Target, a Toprim domain-containing protein: MPSIYLNRLSKEERRKLEIYRDLESLAYEMNLTLDAVIVEGSHDKATLKSLGFKIPILQVSCGRTFNQIVDDMVEKFKKVAILTDFDEEGERISRKLTELMERGGVKVDSFYRNSFKKLMKEAGLTTLESIYTLKQELFSRT

Starting nanobody (VHH), numbered sequentially along the chain: QVQLVESGGGLVQAGGSLRLSCAASGSDISLFPTGWYRQAPGKQRELVAAIVGKSVINYADSVKGRFTLSRDNAKNTVYLQMNSLKPEDTAVYYCNVRTKDDYWGQGTQVTVSS

Structure prediction before any mutation:
């Protein structure tokens, strides 16, 4: 049911709302197509849960090396995506984890990372955590 | 369980157009990433275009602006409109649906003559 606030949104706010709904649609699809997703930290994990992720969300920043994380995942999962931040550091982490996981026989799906990156760029966002900020901008009216 | 049947390939002169179709059965393709890959002789299979989620379409850089992916959910079919074709577009084109398993069609040959 549309609210009066949604009908009063600016052109920019409507565009950002559509981007947020597209991000939710990616989460829905990932629940059906992937075994797990990898993020950098606990705030990112909370952000993805708020988008509707139901599959396991694993953190890089857990005091373990990339090799230790990959060794654990090889036994549990066959197909994953990597949703580290879309800044220079997050892209480097993504490339390294992809290399290690594919060497270990885990398929890393790049479609969802690329789709998140595209949508987030359209919204002016580079960190995964900032999707939560976008949600607050769109739906928090105090 | 997903079956994919490609059609629309053929021989065309450079600068010409073709429209590829992929009819799917056994699953609702609107729930999964769906699109086209291609493989030229001696090369690895590469992404051409895929629709992901509600409306995100990812194109290979080499085809942006020339190729258009679309989906007809009522017909459970995905289309690739290929305009301004070049000899380097010559390849076997494969329809793909990405569930937890990858499903592939048998491929359709596209040959672009100079």
């Amino acid at each position: 049911m549309p609210s009066i606030y949604l009908n009063r949104l600016s052109k920019e706010e409507r565009r950002k709302l559509e981007i947020y709904r597209d991000l939710e649609s990616l989460a829905y699809e990932m629940n059906l197509t992937l075994d797990a997703v990898i993020v950098e930290g606990s705030h990112d994990k909370a952000t993805l849960k708020s988008l509707g992720f139901k599959i396991p969300i694993l953190q890089v920043s857990c005091g373990r090396t990339f090799n230790q994380i990959v060794d654990d995942m090889v036994e549990k999962f066959k197909k994953v995506a990597i949703l580290t931040d879309f800044d220079e550091e997050g892209e480097r982490i993504s490339r390294k984890l992809t290399e290690l996981m594919e060497r270990g026989g885990v398929k890393v799906d790049s479609f969802y990372r690329n789709s998140f990156k595209k949508l987030m760029k359209e919204a002016g966002l580079t960190t995964l955590e900032s999707i939560y900020t976008l949600k607050q901008e769109l739906f928090s009216r105090t | 369980q997903v079956q994919l049947v490609e059609s629309g390939g053929g021989l065309v002169q450079a600068g010409g157009s073709l429209r590829l179709s992929c009819a799917a059965s056994g699953s609702d393709i609107s729930l999964f990433p769906t699109g086209w890959y291609r493989q030229a002789p001696g090369k690895q299979r590469e992404l051409v275009a895929a629709i992901v989620g509600k409306s995100v379409i990812n194109y290979a850089d080499s085809v942006k602006g020339r190729f258009t992916l679309s989906r007809d959910n009522a017909k459970n079919t995905v289309y690739l409109q290929m305009n301004s074709l070049k000899p380097e577009d010559t390849a076997v084109y494969y329809c793909n649906v990405r569930t937890k398993d990858d499903y592939w069609g048998q491929g359709t040959q596209v040959t672009v003559s100079s």

All structures and outcomes here were predicted computationally, and none was tested experimentally.

## Variant 1: P33->N and I57->Y

In the binder, P33 of CDR1 rested against target E29, F111 and Y112, while I57 of CDR2 made a backbone hydrogen bond to target K118. With both swaps, predicted binding strength shrank sharply. The variant had no reliable docking position. Putting a polar amide against aromatic rings may have hurt, but either swap could be responsible. The start remained the running best.

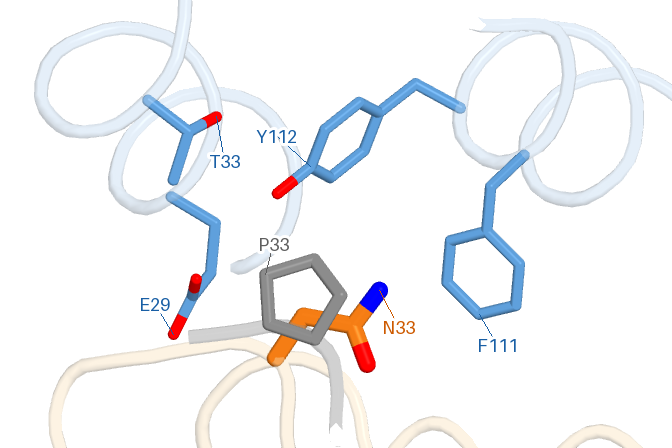
P33->N beside target E29, T33, F111 and Y112, with the old side chain gray, the new one orange and target residues blue. Here and below, any dashes link polar atoms that lie close in one sampled model; some don't hold up in repeat predictions, and the text doesn't count them.

## Variant 2: D102->Y

D102 in the binder's CDR3 formed salt bridges with target K79 and K107. Modelling the swap suggested much poorer binding, and no dependable complex emerged. Tyrosine has no charge to offer those lysines, so the salt bridges were probably an important anchor.

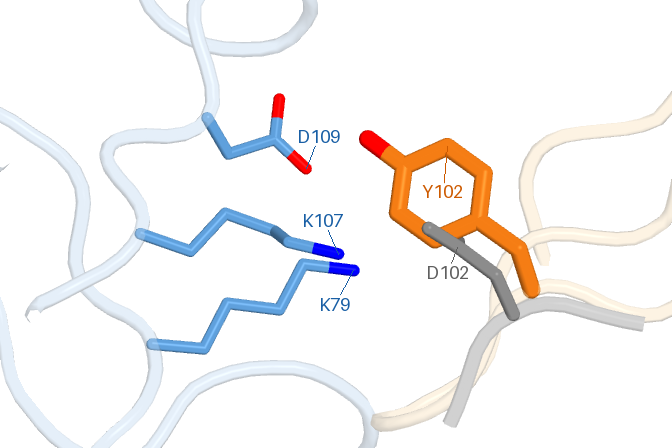
D102->Y with target K79, K107 and D109.

## Variant 3: G53->P

G53 in CDR2 made a backbone hydrogen bond to E29 on a target helix. The model suggested that proline left affinity far lower than before, with the binder's placement uncertain. Proline lacks a backbone NH and restricts the chain's geometry, either of which could have disrupted that bond.

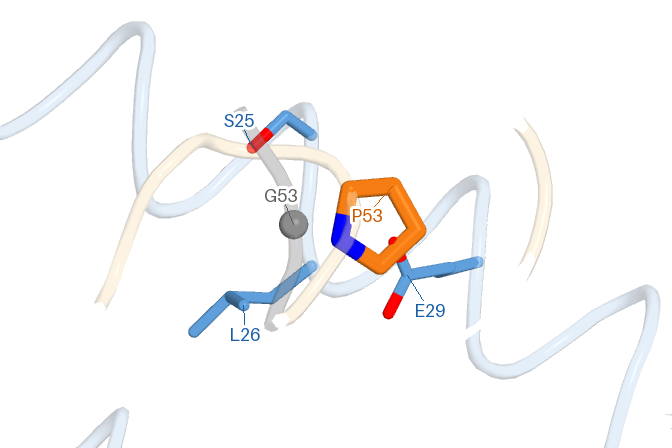
G53->P laid onto the earlier design's pose, near target S25, L26 and E29.

## Variant 4: N58->Y and D102->Q

Binder N58 hydrogen-bonded to target S115, and binder D102 paired with target K79 and K107. The swaps were a large predicted regression from the running best. No convincing binding mode was found. As in variant 2, losing the negative charge is a plausible cause, although the bulky tyrosine may have contributed.

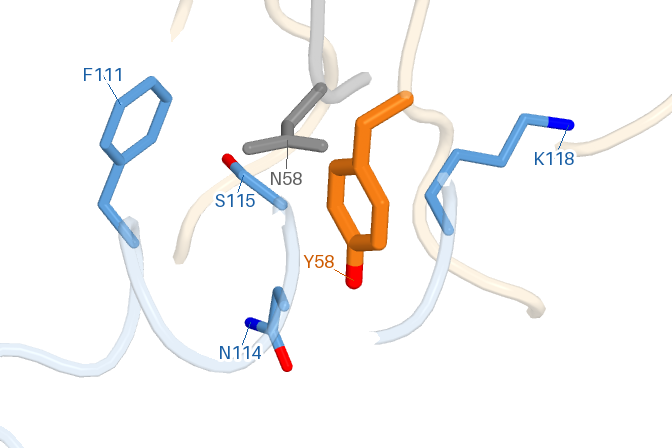
N58->Y with target F111, N114, S115 and K118.

## Variant 5: K100->P

K100 in CDR3 lay against target L32 and T33 and formed a salt bridge with target D35. Proline here greatly weakened predicted binding and left the docking unresolved. It likely removed both the long packing surface and the charged tip of lysine, and may also have bent the loop.

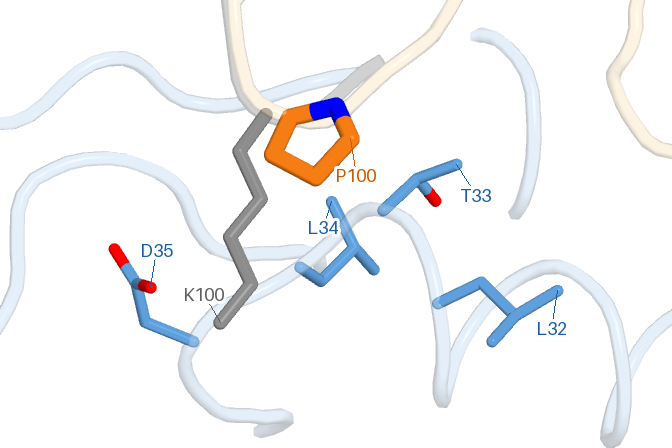
K100->P with target L32, T33, L34 and D35.

## Variant 6: L31->M and G53->N

Binder L31 only grazed target Y28, E29 and L32, while binder G53 had its backbone bond to E29. The variant behaved in the model as a badly compromised binder. It could not be placed reliably. Together with variant 3, this hints that position 53 needs glycine, though methionine's effect was not separated out.

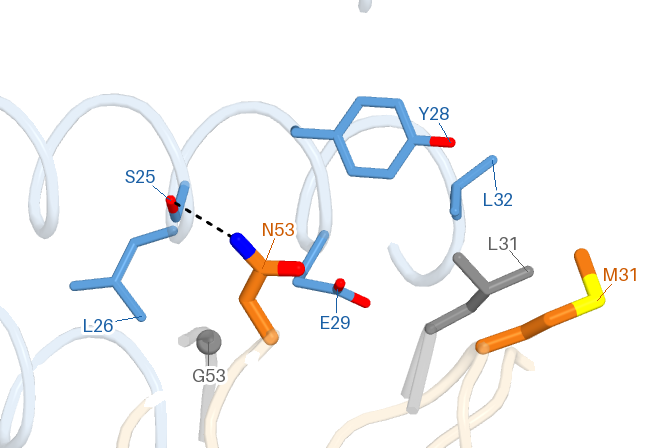
G53->N and L31->M with target S25, L26, Y28, E29 and L32.

## Variant 7: K54->Y and I57->L

These CDR2 residues made backbone hydrogen bonds, K54 to target S25 and I57 to target K118. For this variant, predicted binding strength persisted at about the same level.

Both bonds survived, as main-chain bonds often can when side chains change. Y54 added packing against target R21, D22 and S25, and binder L31 and F32 gained contacts, but binder P33 and Y37 lost some. The changes may have cancelled, and neither swap was kept.

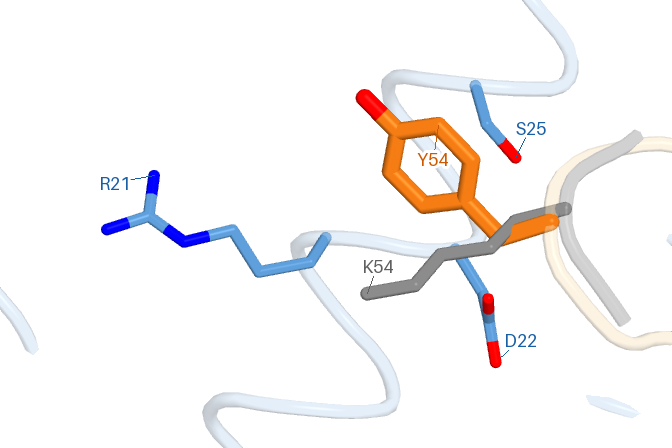
K54->Y with target R21, D22 and S25.

## Variant 8: V56->N

V56 in CDR2 sat against target S115 and L119. The prediction for asparagine pointed to poorer binding. N56 hydrogen-bonded to S115 and still touched L119, but the new bond probably did not repay the cost of stripping water from an amide beside a leucine.

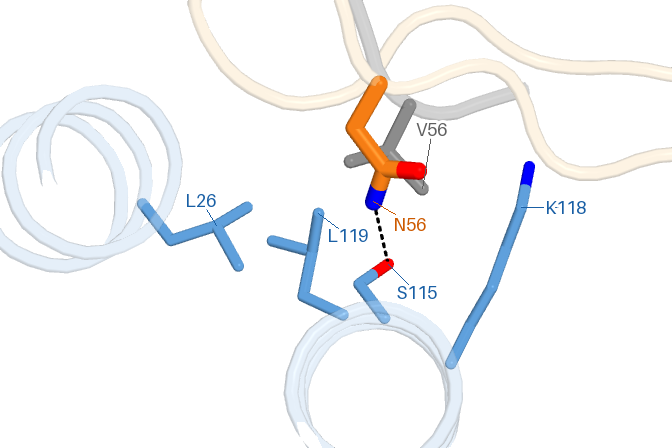
V56->N with target L26, S115, K118 and L119.

## Variant 9: S30->P and L31->I

In CDR1, S30 lightly brushed target E29, and L31 did the same to target Y28, E29 and L32. The model put affinity lower than before. Neither new residue held a steady contact, and the losses elsewhere included binder K54's backbone bond to target S25. A stiffer CDR1 may have shifted the neighbouring loop.

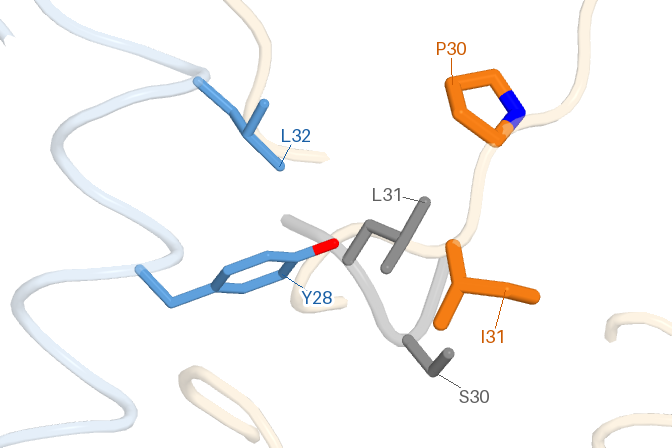
L31->I and S30->P with target Y28 and L32.

## Variant 10: T99->D and K100->V

In CDR3, T99 made a backbone hydrogen bond to target K79, and K100 engaged target L32, T33 and D35. The computed result was a steep regression from the running best, with no trustworthy pose. Losing K100's salt bridge would fit both this and variant 5, but the added aspartate might share the blame.

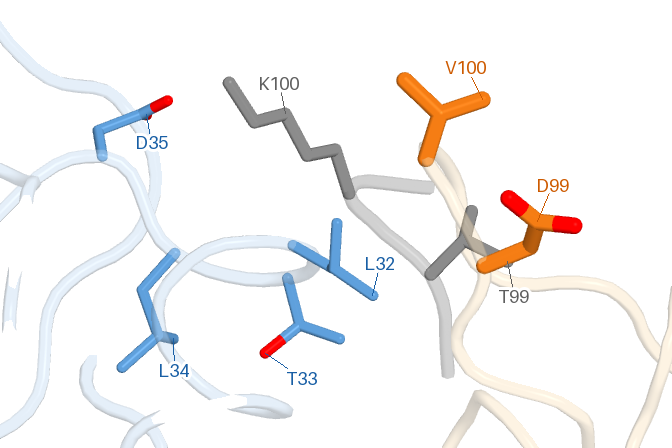
K100->V and T99->D laid onto the earlier design's pose, near target L32, T33, L34 and D35.

## Variant 11: K54->Y

This time binder K54, with its backbone bond to target S25, was changed alone. The swap left predicted binding essentially as it was. Y54 kept the bond and leaned on target R21 and S25, while binder P33 and V52 lost packing with target F111. The similar outcome in variant 7 suggests that I57->L was roughly neutral too.

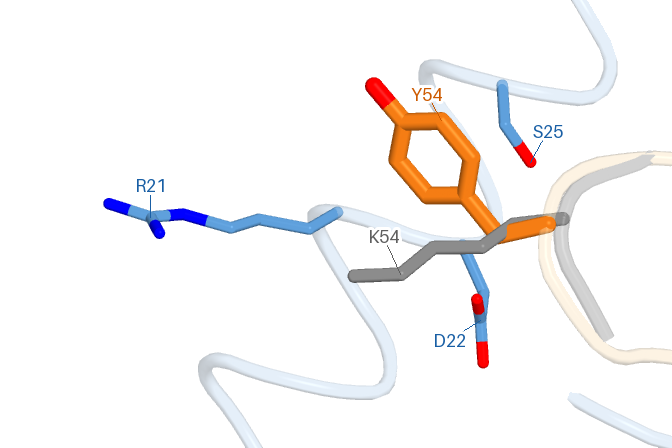
K54->Y beside target R21, D22 and S25.

## Variant 12: V56->M

Binder V56, which contacted target S115 and L119, received a longer hydrophobic side chain. The variant was modelled as a weaker binder. M56 also reached target K118, but the binder's Y37 and L47 came off target F111, and its V52 came off target Y112. With variant 8, this suggests that both valine's compact shape and its nonpolar character mattered. The start was still the running best.

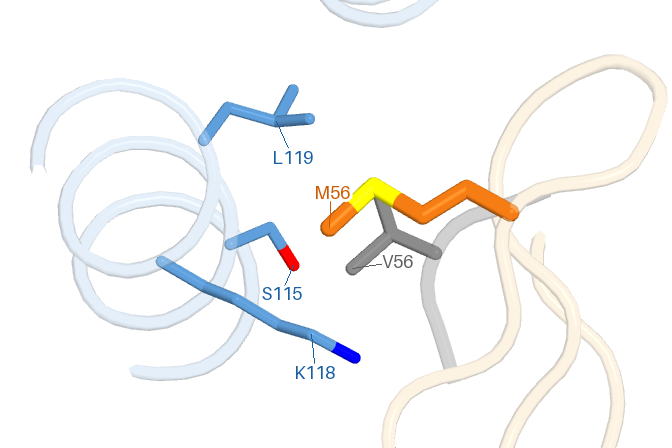
V56->M with target S115, K118 and L119.

## Variant 13: F32->S

F32 in CDR1 rested on target T33. With serine there, predicted binding strength grew, and this variant became the running best.

S32 only skimmed target E29 and T33, but neighbouring binder L31 now packed against target Y28 and L32. Removing the large ring may have let the loop settle onto the helix, outweighing a lost contact between binder Y37 and target F111.

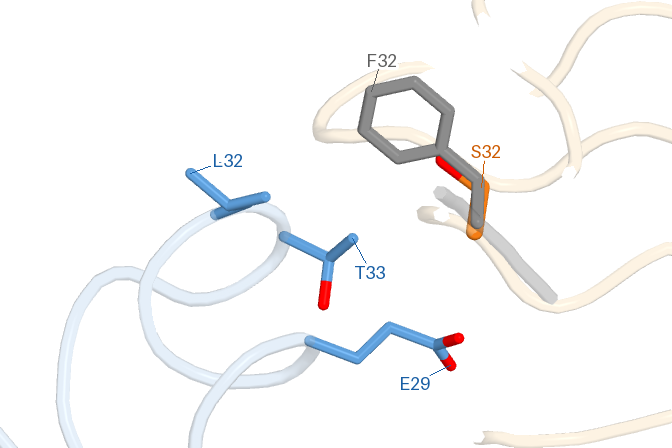
F32->S with target E29, L32 and T33.

## Variant 14: S32->F and V52->G

Binder S32 had only marginal contact with target E29 and T33, whereas V52 in CDR2 nestled against target L26, F111 and Y112. Modelling suggested far poorer binding, without a reliable pose. The variant amounted to the starting sequence plus V52->G, so in that background the valine's packing was apparently needed.

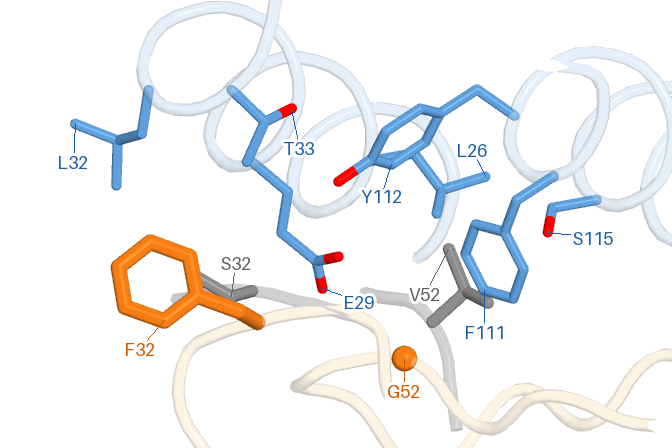
V52->G and S32->F with target L26, E29, T33, F111 and Y112.

## Variant 15: L31->I and V52->R

Binder L31 lay on target Y28 and L32, and binder V52 on target L26, F111 and Y112. The model left affinity far below that of the running best.

R52 formed salt bridges with target D22 and E29, but I31 had no steady contact, and binder K54 and S55 lost their hydrogen bonds to target S25 and D22. Arginine may have crowded its neighbours, although L31->I could also have cost something.

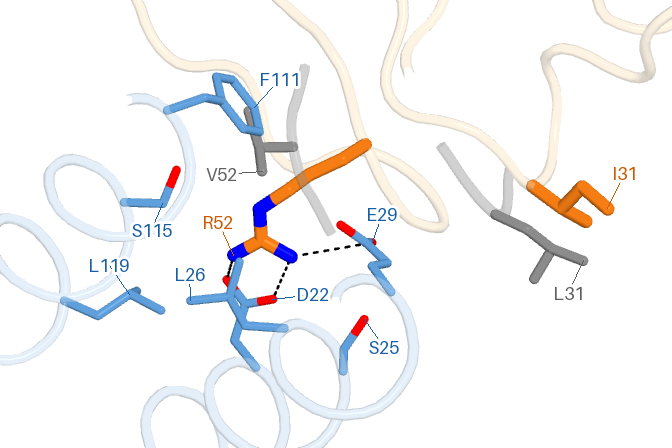
V52->R and L31->I with target D22, S25, L26, E29 and F111.

## Variant 16: K54->R and N58->Q

Binder K54 had its backbone bond to target S25, while binder N58 by now scarcely reached target S115 and K118. The pair was a predicted improvement on the running best and was carried forward with F32->S.

R54 kept the backbone bond, formed salt bridges with target E18 and D22, hydrogen-bonded to E18's backbone and lay along target R21. Q58 hydrogen-bonded to target S115 and the backbone of target F111, also packing against the latter. Longer reach plausibly helped at both positions, but neither swap was tested alone.

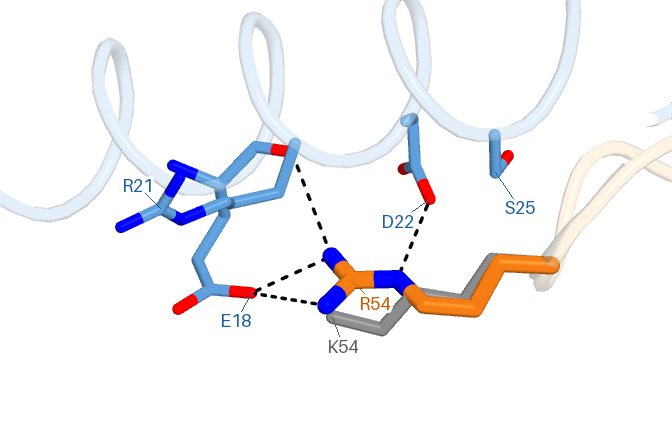
K54->R with target E18, R21, D22 and S25.

## Variant 17: V52->G and R98->Q

Binder V52 contacted target L26, F111 and Y112. R98 in CDR3 also touched F111, but sat near the like charges of target K79 and K107. Together the swaps strengthened predicted binding, and both joined the running best.

Neither new residue made more than glancing contact. Binder V56 gained packing with target D22 and L26, and binder Q58 with target N114, while some contacts went, including binder S55's bond to D22. Relief of charge repulsion may have helped, and CDR2 may have reseated. Given variant 14, glycine's acceptability at 52 seems to depend on the accompanying swaps.

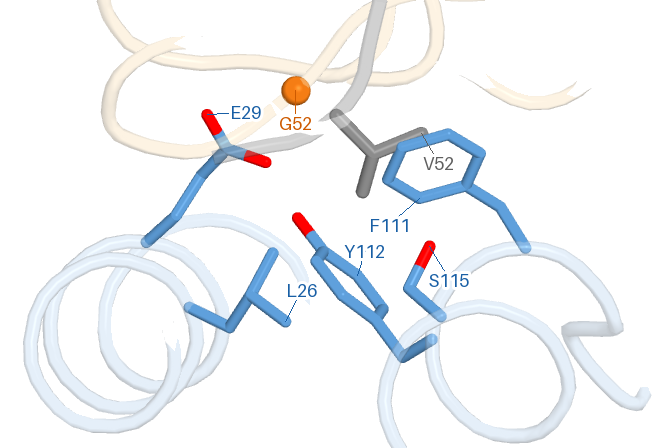
V52->G with target L26, E29, F111, Y112 and S115.

## Variant 18: S32->G and S55->E

Binder S32 now made a backbone hydrogen bond to target E29, and binder S55 had no consistent partner. The variant behaved as a severely compromised binder in the prediction and was dropped.

G32 touched the target only faintly, and E55 found no steady contact. Binder L31 and P33 lost packing with target L32 and E29, and binder R54 lost its bond to target E18's backbone, though hydrogen bonds appeared elsewhere. A looser CDR1 or an acid near target D22 could be responsible, but the contacts do not explain so large a drop.

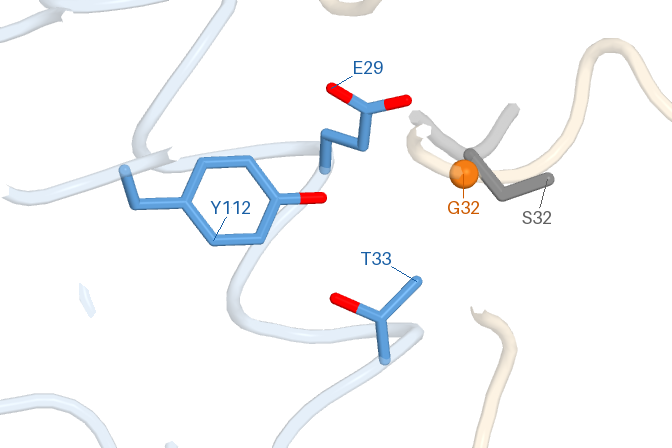
S32->G with target E29, T33 and Y112.

## The overall best

Variant 17, carrying F32->S, V52->G, K54->R, N58->Q and R98->Q, was predicted to bind far better than the start, with a confidently modelled interface.

Final sequence: QVQLVESGGGLVQAGGSLRLSCAASGSDISLSPTGWYRQAPGKQRELVAAIGGRSVIQYADSVKGRFTLSRDNAKNTVYLQMNSLKPEDTAVYYCNVQTKDDYWGQGTQVTVSS

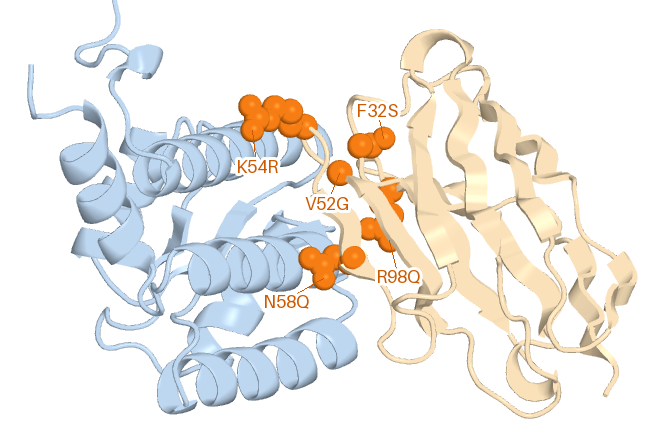
The final complex, with the target pale blue, the binder pale orange and side chains that differ from the start as orange spheres.

## What this target wants

In CDR3, the predictions favored complementary charges: an acid at binder position 102 for target K79 and K107, and lysine at 100 for target D35. Neutral glutamine at 98, close to target K79, was part of a favorable pair.

In CDR2, they favored glycine at 53 against target E29 and compact, nonpolar valine at 56 against target L119. Arginine at 54, reaching target E18 and D22, did well together with glutamine at 58, reaching target S115. In CDR1, they favored a small serine at 32, with binder L31 and P33 retained against target L32 and the target's F111 and Y112 rings, respectively.

The predictions argued against removing the CDR3 salt bridges, placing proline at 53 or 100, or making 56 longer or polar. Arginine at 52 and the pairing of glycine at 32 with glutamate at 55 also fared poorly, though only double swaps tested them. Glycine at 52 was favored only alongside the other retained swaps.